Designing a minibinder against ZapA

The binder covers a long stretch of ZapA, a cell division protein from Pseudomonadota: the edge of a strand and an adjoining, largely hydrophobic helical surface bordered by charged residues.

The target sequence: MKVLDFSILDRKYQISCPDSEEEILKACVALVDSRMKTLKSQGKLHSTEKIAIMVALTLAKDFLMVGGANKQDNLEKISEISTKIEKALAPQDDLF

The starting binder, 66 residues long: YNIKALESKNMSDKIFEMVIVAIITFLMDLIRAAREGKLTKETGQKILSKFFDVLAEAVDKMKKNS

Structure prediction before any mutation:
Amino acid sequence: MKVLDFSILDRKYQISCPDSEEEILKACVALVDSRMKTLKSQGKLHSTEKIAIMVALTLAKDFLMVGGANKQDNLEKISEISTKIEKALAPQDDLF
Amino acid sequence: YNIKALESKNMSDKIFEMVIVAIITFLMDLIRAAREGKLTKETGQKILSKFFDVLAEAVDKMKKNS
């Protein structure tokens, strides 16, 4: 087991992994950070947790598009989660 | 995988961490299954279903935090 230091959207994390998975983990973290930074730069999402959920749904959709699971039921699930997020996209205005 | 944030522990940071853990677990599970020759539509669906469960929980926490 190895403990690695990562930064995702400028937040610092320690992730432990088997030694054999170190390079794969680094690549996964880099992909995730890149996707989040790209989405954040578009300026539509104010909160990091909403950015993270959107990246998660995009990755799930990519997996479905390459035939990784049954598309019909899983696309309905993605739509369900997206709808819940859209309802939570009311202005995130901390009045104070 | 054990993921530990080194910074703030407010509810928004906890939700972000929860989603990050879910994403990393999803990707690593897929890659591990593919490397072992065990990635089928059935195992892919199981990995995806676990991912969705955590995402739905995270969205529910976001509603409570708003």

The binder pairs a short strand with the target's and lays two helices across the rest. Each variant makes replacements in the running best, initially this starting design, and is compared with it. All structures and outcomes here come from a model, so they are plausible but untested predictions.

What happens with I3V/E17A? Predicted binding is about the same. On the binder's strand, valine keeps isoleucine's contacts with target Y13 and I15. In the first helix, alanine hardly reaches Y13, suggesting that the glutamate's contact there is dispensable.

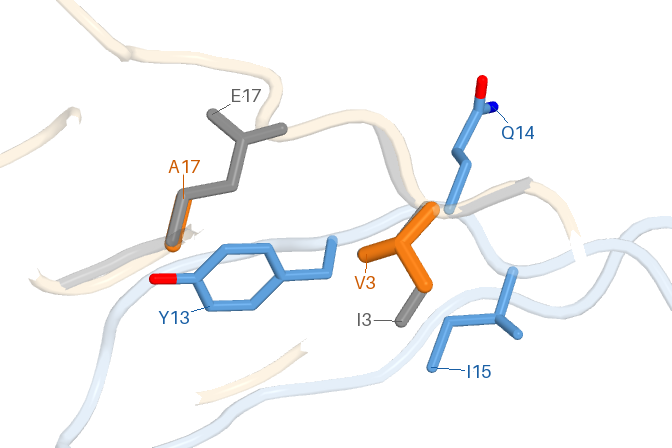
I3V/E17A beside target Y13, Q14 and I15, with old side chains gray, new ones orange and target residues blue. Here and below, any dashes link polar atoms that lie close in one sampled model; the discussion ignores those that don't recur across predictions.

How does N2I/R35V fare? It is a comparable predicted binder. Isoleucine loses one hydrogen bond to target S16 but preserves the backbone pairing, which needs no particular side chain. Valine gives up arginine's contact with target I24 at no apparent net cost.

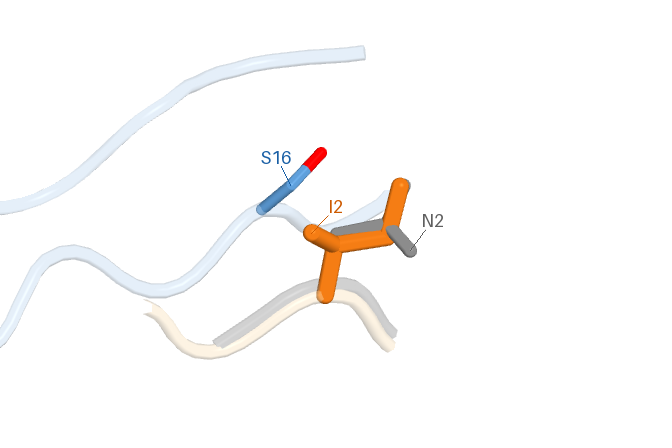
N2I beside target S16.

And N2P/M28L? Predicted binding hardly moves. Proline keeps a backbone hydrogen bond with target S16 and rests against it. Leucine leaves target E21 but retains methionine's hydrophobic partners, I24, L25 and C28.

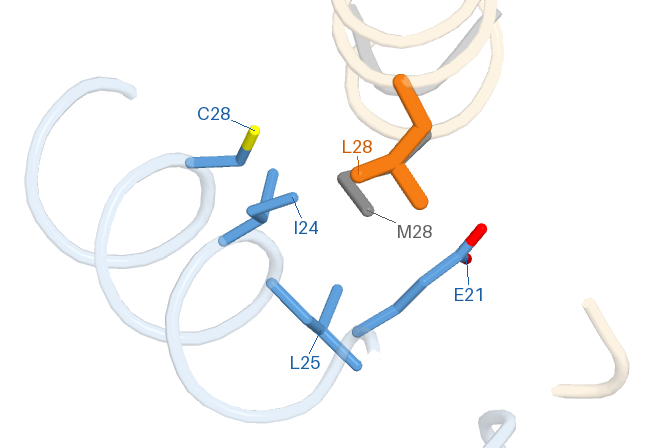
M28L with target E21, I24, L25 and C28.

What does F16S/I24M/Q45D do? The variant is predicted to bind about as tightly. In the first helix, F16 spans target L9, R11, Y13, M36, T48 and A52, whereas serine touches only T48 and E49. Meanwhile, methionine adds target C28, and aspartate in the second helix adds hydrogen bonds to target N70. Either these gains offset a loss, or the ring matters less than its reach suggests.

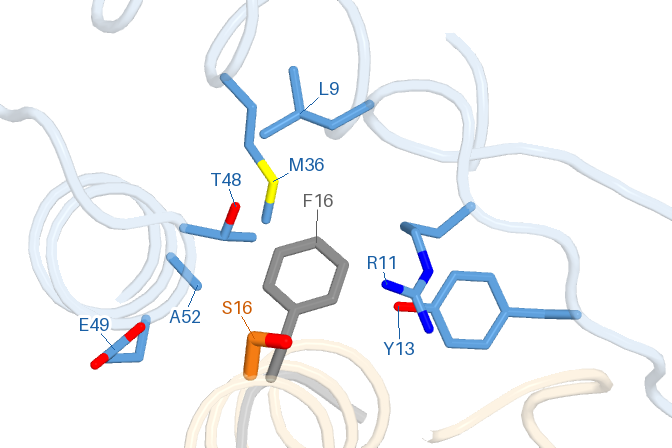
F16S with target L9, R11, Y13, M36, T48, E49 and A52.

What about V19W/L30M? Predicted binding is far weaker. Methionine keeps leucine's contact with target F63. Tryptophan extends beyond valine's partners, target A52 and I53, to A56, while binder V59 and M62 lose their original contacts with I53, E49 and K50. The bulky ring probably crowds the neighbouring helix, though it is not tested alone.

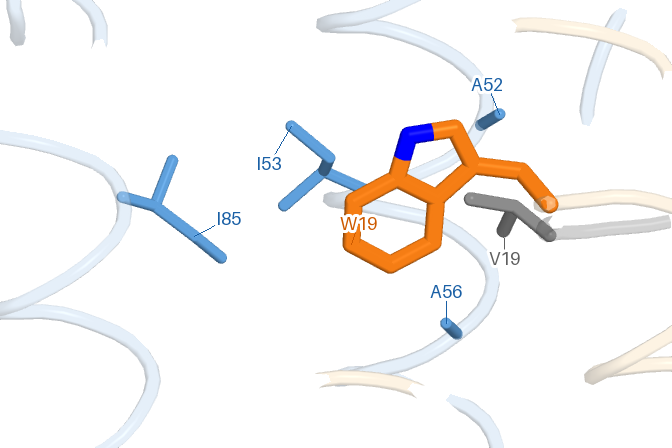
V19W with target A52, I53, A56 and I85.

Where does F16D/G44L/D60E lead? To a much poorer predicted binder, in a shifted pose. Aspartate contacts only target T48, and binder S12 and I15 lose hold of target E49. Leucine, replacing a glycine in the second helix, meets target A60 and L64, while binder E60 has no stable partner. An acid near E49 or new bulk at position 44 could each displace the binder.

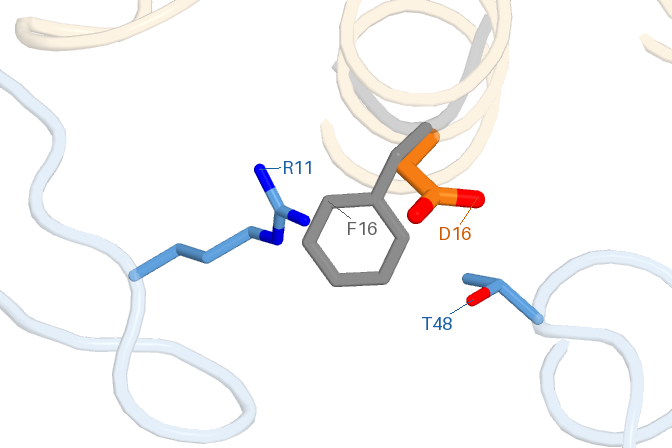
F16D with target R11 and T48, the old binder overlaid on the new pose.

How about K41R/L55M/V59I/M62K in the second helix? Predicted binding is weaker. Arginine remains peripheral, and M55 picks up target I53 as I59 loses it. Lysine at 62 forms a salt bridge with target E49 but trades methionine's packing on E49 and K50 for A88 and L89. The new charge pair may not repay the rearranged packing.

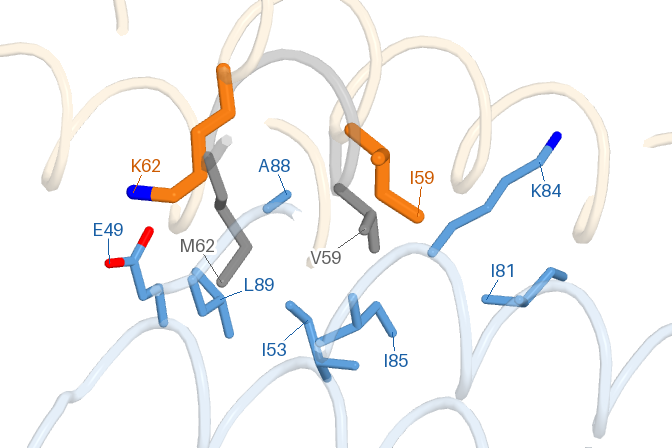
V59I/M62K with target E49, I53, I81, K84, I85, A88 and L89.

What comes of E7V/T40S/Q45N? Predicted binding is essentially unchanged. Positions 7 and 40 lie in binder loops with little target contact. Asparagine keeps glutamine's hydrogen bond to target N74 and adds contacts with A69 and N70, so a shorter polar side chain seems to serve equally well.

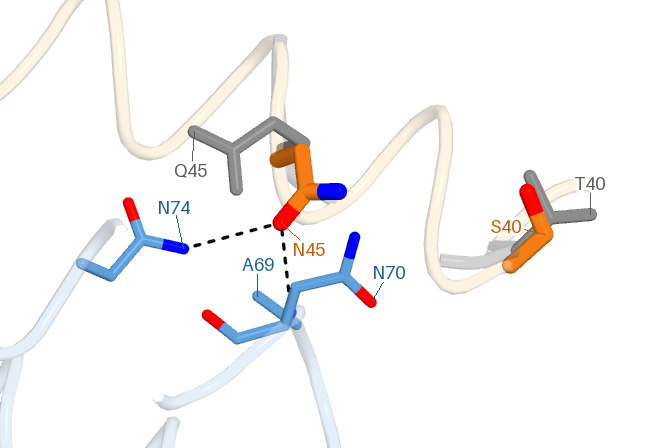
Q45N/T40S with target A69, N70 and N74.

How does I3T/D13Q/M28F/M62Y compare? It is predicted to bind more weakly. Threonine loses the hydrophobic contacts with target Y13 and I15, and neutral glutamine drops the salt bridge to target R11. Phenylalanine keeps only target I24 from methionine's patch, while tyrosine leaves target E49 and K50 for A88 and L89. Any of these losses could contribute.

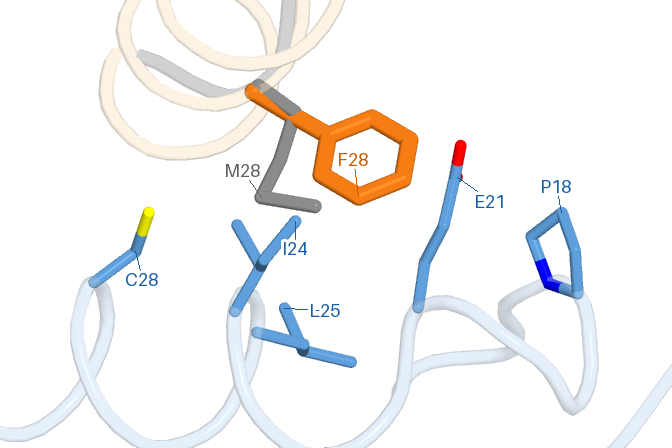
M28F with target P18, E21, I24, L25 and C28.

What is the effect of V19R/Q45E? Predicted binding is much weaker. Glutamate swaps the hydrogen bond to target N74 for one to N70's backbone. Arginine bonds to the backbone of target E49, but places a long, charged side chain against hydrophobic A52 and I53. As with tryptophan here, binder V59 loses target I53 and M62 loses E49, pointing to limited room at position 19.

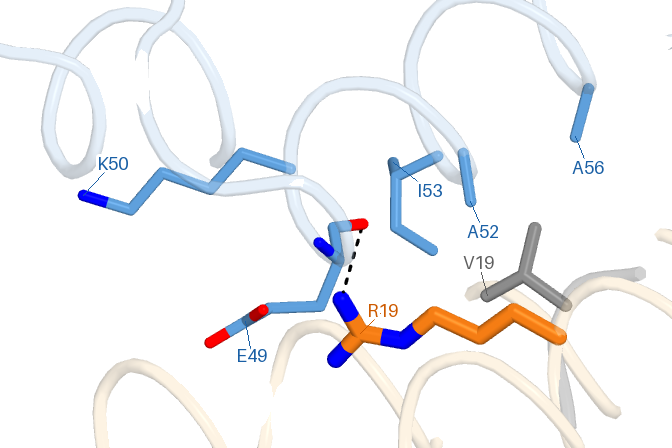
V19R with target E49, K50, A52, I53 and A56.

What does K61L/M62V bring? Predicted binding is stronger, and this variant becomes the running best. Neither residue at 61 has a lasting target contact. Valine at 62 keeps target E49 and K50 and adds hydrophobic I85. Its compact shape may fit where lysine and tyrosine stray, although an indirect contribution from leucine remains possible.

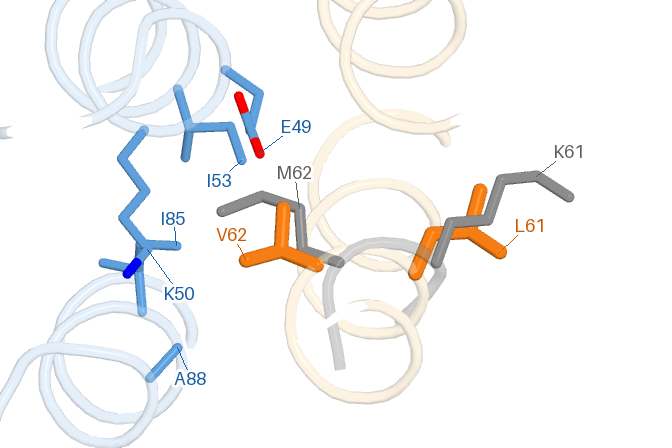
M62V/K61L with target E49, K50, I53, I85 and A88.

What follows from I3T/F26W/K41L/F52W? This is a poorer predicted binder. Threonine again loses target Y13, and L41 makes no consistent contact. W26 adds target L59, while W52 gains L57 but loses N74, whose hydrogen bond to binder Q45 also disappears. The larger rings may disturb a surface that phenylalanine already fits, but their effect cannot be separated from threonine's.

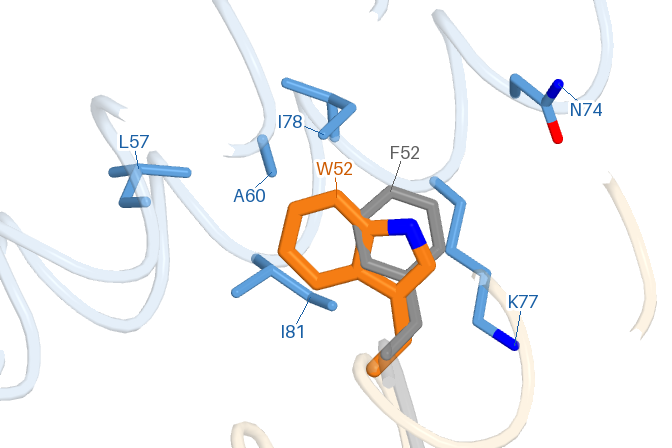
F52W with target L57, A60, N74, K77, I78 and I81.

And K4L/E17L/D60E? Predicted binding stays level. L4 preserves the backbone pairing with target Q14, L17 rests on target Y13, and the longer E60 reaches target K84 for a salt bridge. These additions bring no net gain. D60E being tolerated here also suggests that F16D or G44L lies behind the earlier shifted pose.

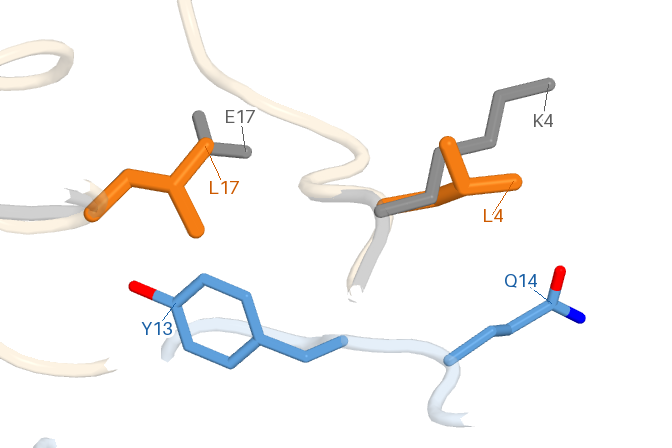
K4L/E17L beside target Y13 and Q14.

What happens with A5E/E17K/R32H/R35Q? Predicted binding is little different. E5 and K17 both lie against target Y13, which appears to accept varied neighbours at these positions. Histidine turns arginine's salt bridge with target E21 into a hydrogen bond, and glutamine only grazes target I24.

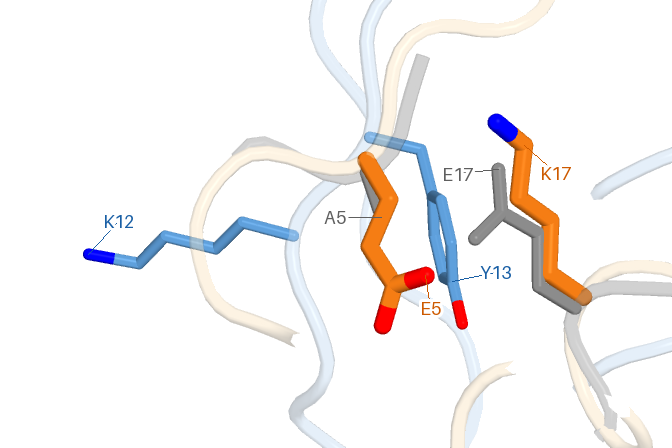
A5E/E17K beside target K12 and Y13.

How does I3V/L6F/F16M/V59A fare? It is predicted to bind more tightly and takes over as the running best. V3 holds target Y13 and I15, and F6 keeps the backbone pairing with target K12. Methionine covers less than phenylalanine, retaining target M36 and T48. Alanine keeps only target K84, while nearby binder L55 gains I81 and D60 gains K84. Smaller side chains may let the helices settle better, but no single replacement can take the credit.

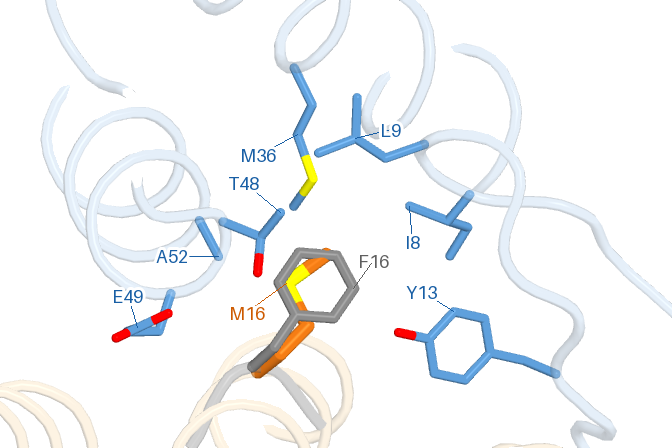
F16M with target I8, L9, Y13, M36, T48, E49 and A52.

What about I24M/A56T/S66Q? Predicted binding is stronger, making this the running best. Methionine adds target C28 to isoleucine's L25 and V29, and binder I20 gains target F6. Threonine loosens alanine's contact with target I81, and Q66 merely brushes target K50. Flexible methionine plausibly fills its hydrophobic patch better, though it also appears in the F16S variant, which shows no net gain.

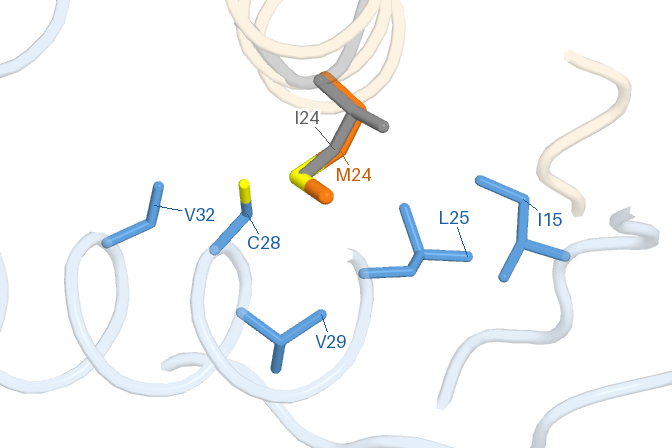
I24M with target I15, L25, C28, V29 and V32.

That variant is the best overall, carrying K61L/M62V, I3V/L6F/F16M/V59A and I24M/A56T/S66Q. It is a far better predicted binder than the start, with a confidently modelled interface.

Its sequence: YNVKAFESKNMSDKIMEMVIVAIMTFLMDLIRAAREGKLTKETGQKILSKFFDVLTEAADLVKKNQ

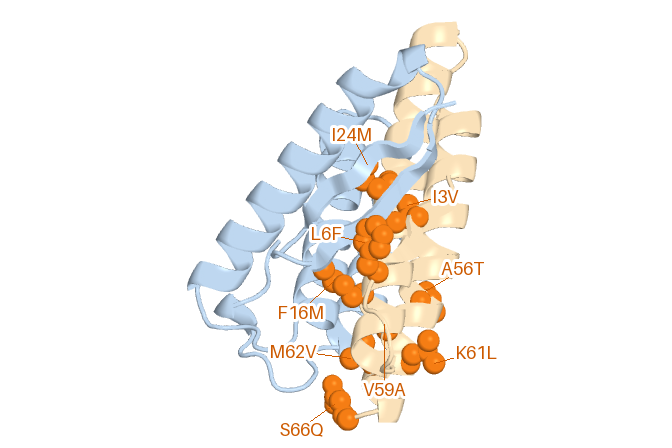
The final complex, with the target pale blue, the binder pale orange and side chains that differ from the start as orange spheres.

The predictions favor a hydrophobic interface with carefully sized side chains. In the binder's first helix, that means compact valine at 19 against target A52 and I53, methionine at 16 and 24, and methionine or leucine at 28. Binder I20 and I23, never varied, add to this core. F26, L48, F51 and F52 cover the surface around target A60, and small residues at 59 and 62 suit the region near target K84 and I85. The binder's strand does well with valine or isoleucine at 3, while positions 2, 4 and 5 tolerate varied side chains.

Around that core, the best design keeps binder S12 bonded to target E49, D13 to R11, R32 to E21, Q45 to N74 and D60 to K84, though extra polar contacts alone do not ensure stronger predicted binding. The modelled outcomes argue most strongly against bulk or charge at 19. With less certainty, since all are tested alongside other replacements, they also discourage aspartate at 16, leucine at 44, threonine at 3, phenylalanine at 28, tryptophan at 26 or 52, and lysine or tyrosine at 62.